Reshaping a helical minibinder against a VOC domain protein

The target, a bacterial VOC domain-containing protein: MIGYVTLGTNDLPRAAEFYDAIAEHFGVGRMMDFDTFIAWGAMGGAPGIAATQPFDEQPATVGNGTMVALQVDSPEKVKAVYDTAIAKGGKDEGAPGPRGDDGFYAGYFRDLDGNKLNVFCMTAPPSEG

The starting binder, 63 residues long: SEELIKRFRKLMRKYYSERETEEGVRQFRKFLDNNPDYDDGDDELIEAFFRHFRRFYSYVKNQ

Predicted complex (target, then binder):
Amino acid sequence: MIGYVTLGTNDLPRAAEFYDAIAEHFGVGRMMDFDTFIAWGAMGGAPGIAATQPFDEQPATVGNGTMVALQVDSPEKVKAVYDTAIAKGGKDEGAPGPRGDDGFYAGYFRDLDGNKLNVFCMTAPPSEG
Amino acid sequence: SEELIKRFRKLMRKYYSERETEEGVRQFRKFLDNNPDYDDGDDELIEAFFRHFRRFYSYVKNQ
């Protein structure tokens, strides 16, 4: 359904360092590397995300209620991506942990331009006791 | 490889000016340099990269 998601930035080189480090956990690199636009993703499918200077040349802003969810396959990988985001200057929005009782495990952060993301996986529901 | 670059350039020339073709080739070189696992790719790689270039270049150029 989704082909790409673009995220606005006011400092593309710095955003690129952040997303290069994130993308490494997914085994992907830069697909496109233009002066005003960088996309990350696997060649065998649609690229996952891009960072861009806004087309109208105004400062990038954050869409209230917008979030990009990055899926991984284990809580260990959730923590690894979250830790990388924080180490690269991202803002904490909720440390890795279970969210509810249905096996949803997630960590939340903002990138250097304030765009909100999580990284998540689905686990087996917690057993009782 | 230079053989992949030569084949990609040939495809680009069917649809783009020489200036735009050289930008596409520049992007394909960057991709191959940054992703050495693809350096032994085939026509599927060339077609896939061409599709992605068309989409993103149109976005960058026109939006």
């Amino acid at each position: 359904m989704i082909g790409y998601v673009t995220l606005g930035t006011n400092d593309l080189p710095r955003a690129a360092e952040f997303y290069d480090a994130i993308a490494e956990h997914f085994g992907v690199g830069r697909m496109m590397d233009f002066d005003t636009f960088i996309a990350w993703g696997a060649m065998g499918g649609a690229p996952g995300i891009a960072a861009t200077q806004p087309f109208d040349e105004q400062p990038a802003t954050v869409g209230n209620g917008t979030m990009v969810a990055l899926q991984v396959d284990s809580p260990e990988k959730v923590k690894a991506v979250y830790d990388t985001a924080i180490a690269k200057g991202g803002k904490d929005e909720g440390a890795p942990g279970p969210r509810g009782d249905d096996g949803f495990y997630a960590g939340y952060f903002r990138d250097l331009d304030g765009n909100k993301l999580n990284v998540f996986c689905m686990t087996a529901p917690p057993s009782e006791g | 490889s230079e053989e992949l670059i030569k084949r990609f350039r040939k495809l680009m020339r069917k649809y783009y000016s020489e200036r735009e073709t050289e930008e596409g080739v520049r992007q394909f070189r960057k991709f191959l340099d940054n992703n050495p696992d693809y350096d032994d790719g085939d026509d599927e790689l060339i077609e896939a990269f061409f599709r992605h270039f068309r989409r993103f270049y149109s976005y960058v150029k026109n939006q």

The site covers target strand residues Y4, T6, M31 to F34, F37, A39, W40 and G48, together with loops containing G3, G27 to R30, A42 to A46, and F55. Every structure here, and every gain, loss or tie, was computed rather than measured. Each variant was built on the best design so far, called the parent sequence.

The first variant, N34Y+F56Y, changed binder helices 2 and 3. The starting design had no reliable pose, so neither old residue had known contacts. The predicted grip on the target was tighter than before, and this became the parent sequence. Binder Y34 lay against target G29, R30 and D33, hydrogen bonding to the last two, while binder Y56 sat among target Y4, M32, F37 and A39. Tyrosine's ring and hydroxyl plausibly suit this mixed surface, though either replacement could have been responsible.

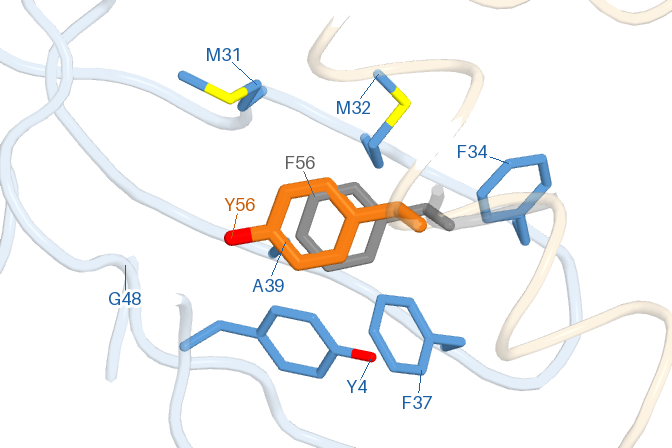
F56Y near target Y4, M32, F37 and A39, with the old side chain gray, the new one orange and target residues blue. These views use one predicted model apiece and draw its polar contacts as dashes; the text goes by what most predictions agree on, which may be fewer bonds.

L45F+F49M+V60F altered helix 3, where L45 grazed target M43, F49 rested on target M32 and M43, and V60 met target F34 and F37. Modelled binding moved sharply downward, and no dependable pose remained. All three stayed hydrophobic, which suggests that shape matters too.

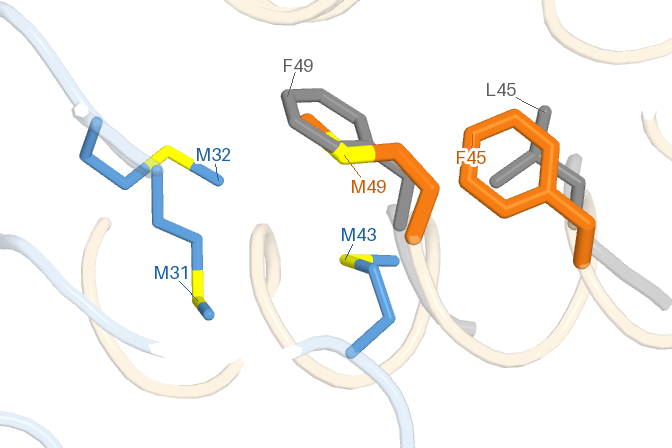
F49M and L45F near target M31, M32 and M43.

In Y38F+L45A+Q63N, binder loop residue Y38 had leaned on target M43, L45 had brushed it, and terminal Q63 had touched target F55. The variant showed essentially unchanged predicted binding and was not kept. All three contacts survived, so these trims apparently removed little that this parent needed.

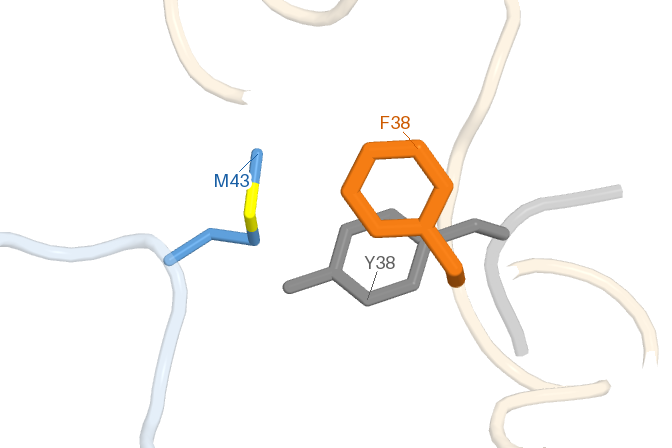
Y38F beside target M43.

Y56E+Y59I+V60I replaced three helix 3 residues that together covered target Y4, T6, M32, F34, F37 and A39. Applied to the parent sequence, it strongly disfavored binding in the model, leaving the pose uncertain. Losing two rings and putting a charge against a greasy patch probably contributed.

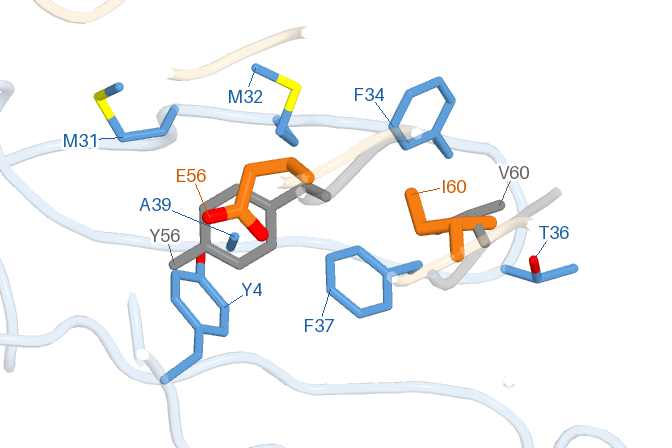
Y56E and V60I near target Y4, M32, F34 and F37.

The binder was next changed by Y56F+Y57F, removing hydroxyls from Y56 in that patch and Y57 on target F34. Predicted binding was impaired. Both rings kept their partners and F56 added target M31, but binder Y34 lost target G29. Neither hydroxyl had shown a hydrogen bond to the target, so the contacts leave the decline largely unexplained.

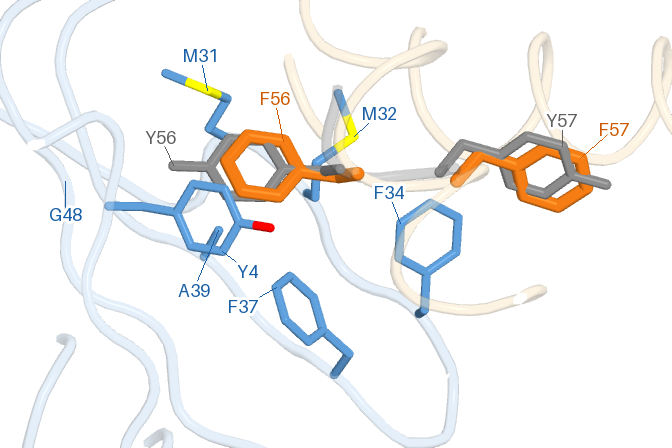
Y56F and Y57F near target Y4, M32, F34 and F37.

Q27E+Y57R+Q63Y involved binder Q27 in helix 2, which lay along target M32 to F34 and hydrogen bonded to the D33 backbone. Binder Y57 and Q63 touched target F34 and F55, respectively. The computed grip was far looser, with no settled pose. A glutamate beside target D33 may have been repelled, though losing the ring at 57 could also have hurt.

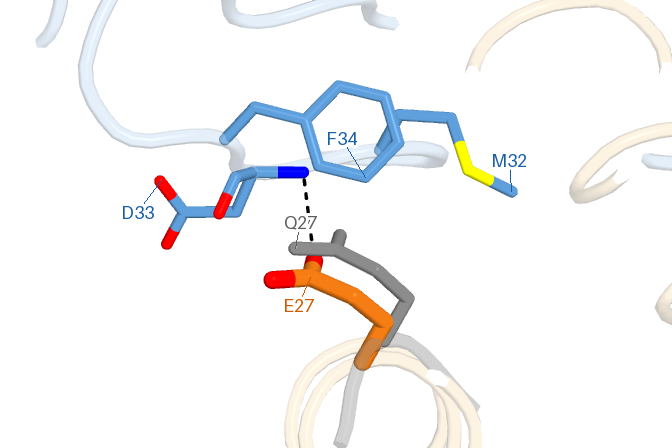
Q27E near target M32, D33 and F34.

D37Q+D43L+F49Y replaced two binder aspartates without steady contacts, one in the loop and one in helix 3, plus F49 on target M32 and M43. Per the model, binding moved upward, and the variant became the parent sequence. Binder Y49 added packing and a backbone hydrogen bond at target M31, Q37 bonded to the target G27 backbone, and L43 stayed clear. The new bonds may have outweighed two losses: binder K30's salt bridge to target D33 and binder F53's contact with target F34.

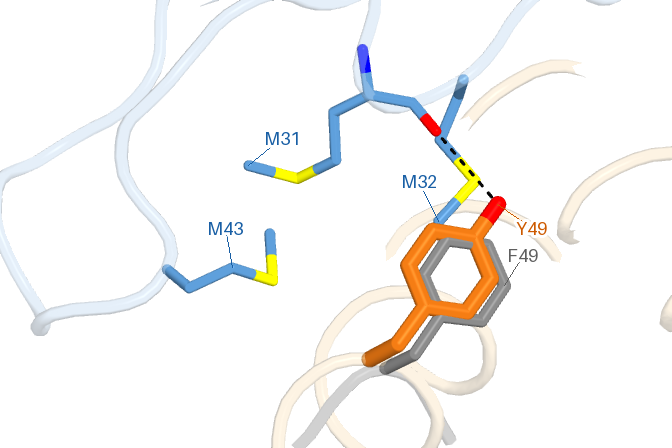
F49Y near target M31, M32 and M43.

Y34T+Y38I+Y57Q exchanged three binder tyrosines: Y34 on target G29, R30 and D33, Y38 on target M43, and Y57 on target F34. The variant showed greatly reduced predicted binding and could not be placed reliably. The smaller side chains probably could not cover the same surface.

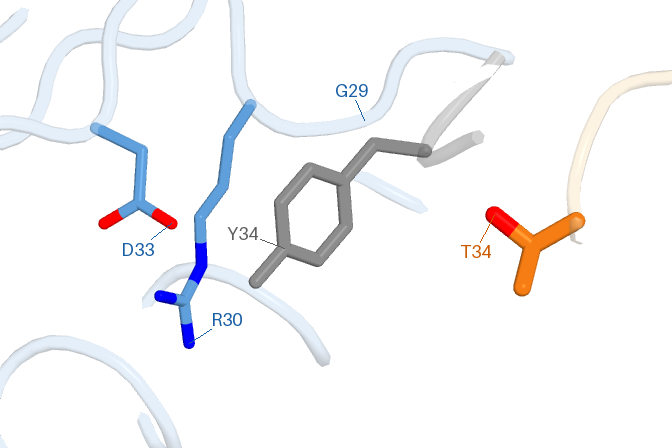
Y34T overlaid on the parent's pose, near target G29, R30 and D33.

K14G+H52E changed K14 in helix 1, which had no steady target contact, and H52 in helix 3, which rested on target M31 and M43. The pair strongly favored computed binding and was carried forward. Binder E52 kept that packing and hydrogen bonded to the backbone of target G44 and G45. Binder K30 regained its salt bridge, and binder R55 traded packing on target Y4 for hydrogen bonds with G3 and Y4. A carboxylate suits a glycine loop's exposed amides, although K14G, still making no contact, was never tested separately.

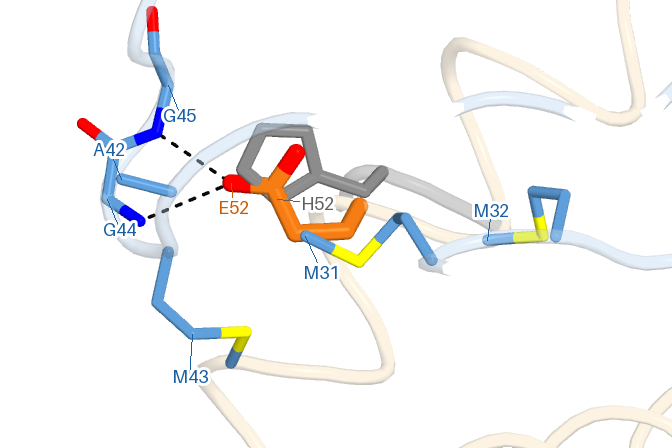
H52E near target M31, M43, G44 and G45.

Then came K30E+F53M. Binder K30 in helix 2 held target D33 through a salt bridge and a backbone hydrogen bond, while F53 in helix 3 sat on target M32. What followed was severe predicted impairment and an unresolved pose. Turning an attractive charge pair into a repulsive one is a likely cause.

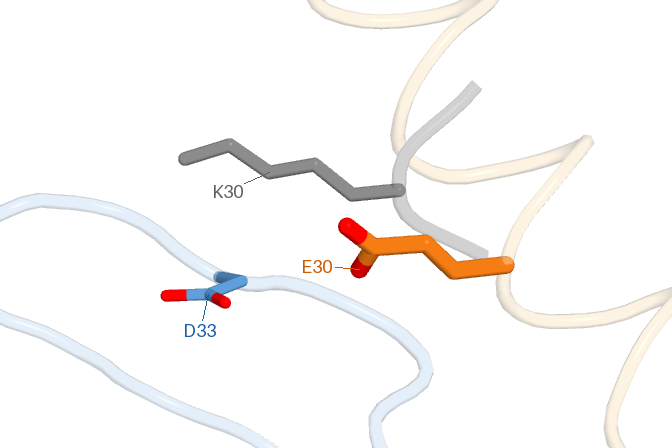
K30E beside target D33.

R55E+Q63R altered binder R55, which hydrogen bonded with target G3, Y4 and A46 and lay against G45, and binder Q63 on target F55. The modelled grip was looser than before. Binder R63 kept its contact, but E55 only skimmed target Y4, and binder E52 lost target M43 and G44. Glutamate cannot donate hydrogen bonds to backbone carbonyls as arginine can, and it may also have repelled E52.

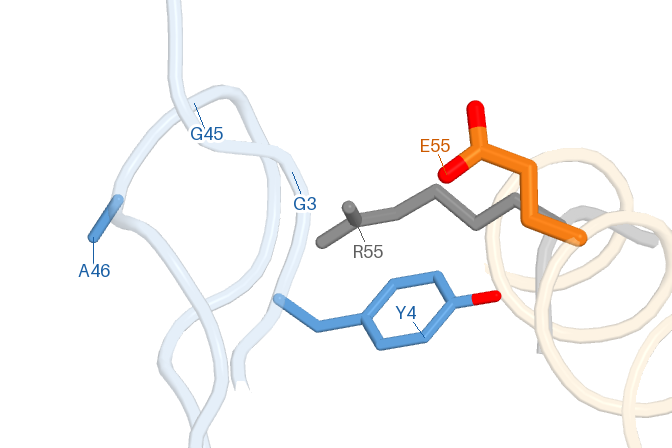
R55E near target G3, Y4, G45 and A46.

F31Y+F53R targeted binder F31 in helix 2, on target M31 and M43, and binder F53, on target M32. Predicted binding fell steeply, and no trustworthy pose emerged. These methionine contacts may leave little room for a hydroxyl or a charge.

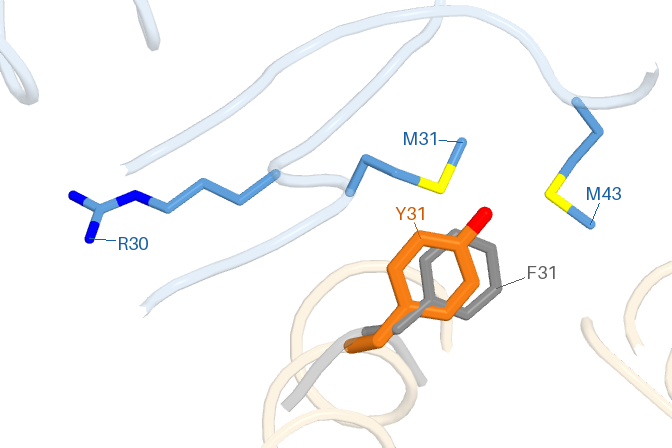
F31Y overlaid on the parent's pose, near target R30, M31 and M43.

Y38F+Q63L revisited the binder's loop contact with target M43 and its terminal contact with target F55. The variant showed much weaker computed binding, without a stable placement. Y38F had been tolerated alongside other replacements in an earlier parent, so Q63L or the changed background may be responsible. The contacts do not settle it.

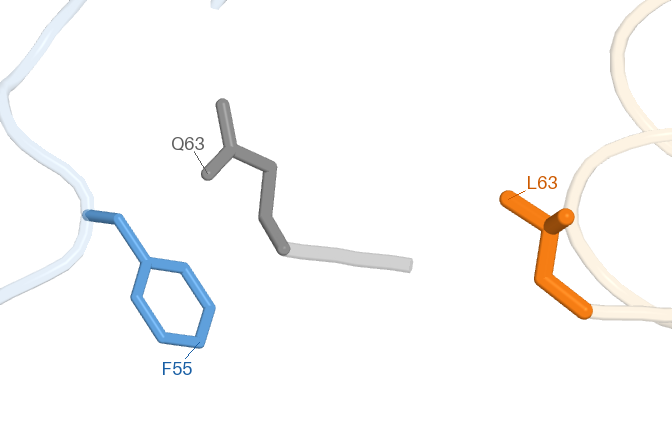
Q63L overlaid on the parent's pose, beside target F55.

E23M+Y34R changed helix 2, where E23 touched target F34 and Y34 spanned target G29, R30 and D33. Applied to the parent sequence, it disfavored predicted binding. Binder M23 kept its contact and R34 formed a salt bridge with target D33, but binder K30 lost its own, and binder R34 and N35 were off target G29. Arginine seems to have displaced an existing bridge while covering less than tyrosine.

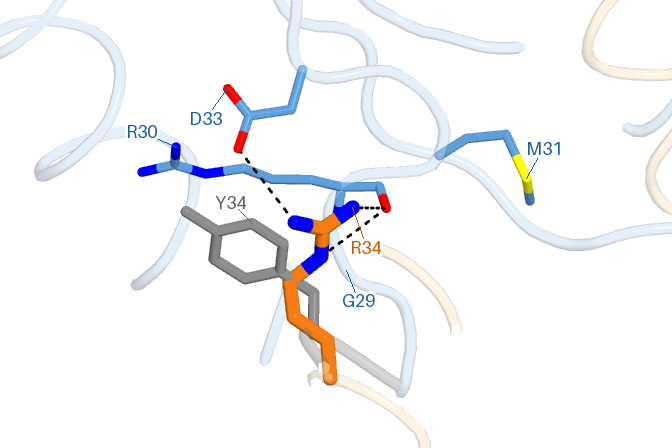
Y34R near target G29, R30 and D33.

With E23R+K30F+Q63I, the binder changed at its contacts with target F34, D33 and F55, respectively. The modelled result was a large impairment. Binder R23 stayed put and I63 added target F37, but F30 merely leaned on target D33, and binder N35 and Y38 lost packing. As with K30E, losing lysine's charge and hydrogen bond is a plausible reason.

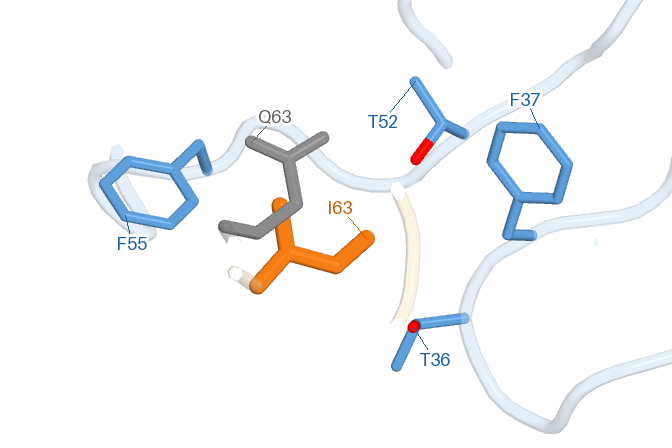
Q63I near target F37 and F55.

F31L+E47K+Y56M replaced binder F31 on target M31 and M43, E47 in helix 3 with no steady contact, and Y56 in the patch around target F37. The predicted grip was much looser. Binder L31 and M56 kept the same partners and A48 gained target M43, yet binder E52 lost its hold on target M43, G44 and G45. The rings may have helped position that neighbor.

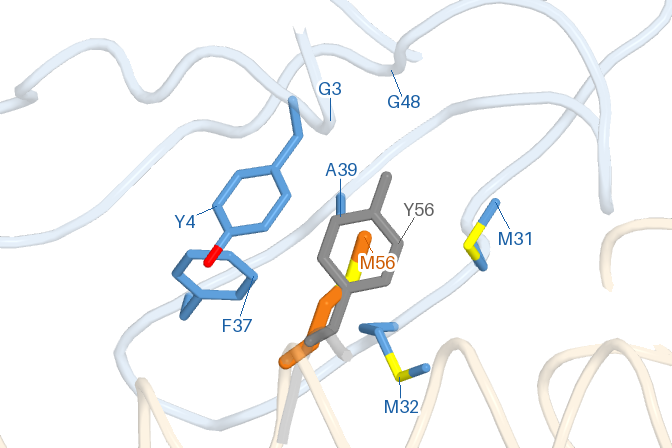
Y56M near target Y4, M31, M32, F37 and A39.

E23A+R55F+V60R changed binder E23 on target F34, R55 with its bonds to target G3, Y4 and A46, and V60 on target F34 and F37. Per the model, binding moved far downward. Binder A23 lost contact, F55 packed on target G3 and Y4 without hydrogen bonds, and binder E52 released target G45. Binder R60 gained a bond to target T36, but binder Y57 left target F34. As with R55E, the missing arginine bonds probably mattered.

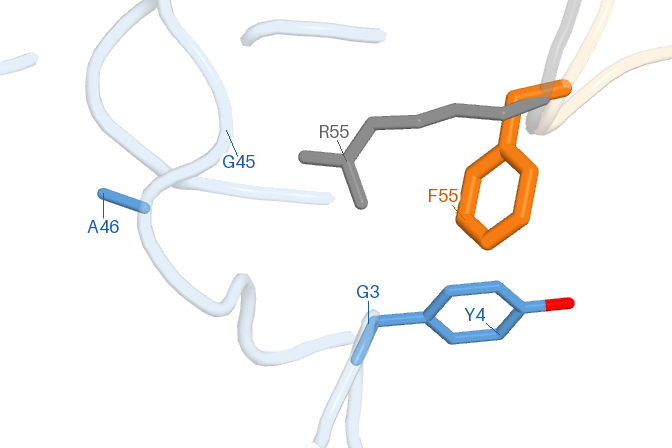
R55F near target G3, Y4, G45 and A46.

The best design combined N34Y+F56Y, D37Q+D43L+F49Y and K14G+H52E. It had a confidently modelled interface and far better predicted binding than the start.

Its sequence: SEELIKRFRKLMRGYYSERETEEGVRQFRKFLDYNPQYDDGDLELIEAYFREFRRYYSYVKNQ

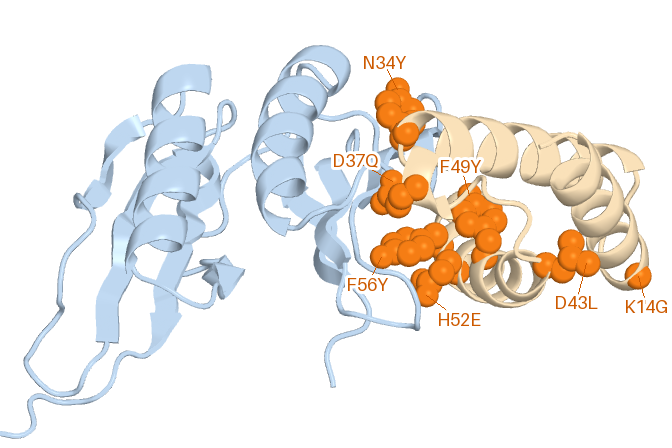
The final complex, target pale blue and binder pale orange, with side chains that differ from the start as orange spheres.

For this target, the predictions favor aromatic cover bordered by hydrogen bonds, though most evidence came from grouped replacements. Binder F31, Y38, Y49 and F53 cover the target's methionines, while binder Y56, Y57, Y59 and V60 cover the surface around target Y4, F34 and F37. Along target G29 to D33, the favored binder residues are glutamine at 27, lysine at 30 and tyrosine at 34 and 49. Near the target's glycines, they are a hydrogen bond acceptor, E52, and a donor, R55.

The predictions argue against acids facing target D33, charges in the hydrophobic patches, trading away interface rings, and hydrophobic replacements for binder Q63. A new contact was of little help when it came with the loss of that polar network.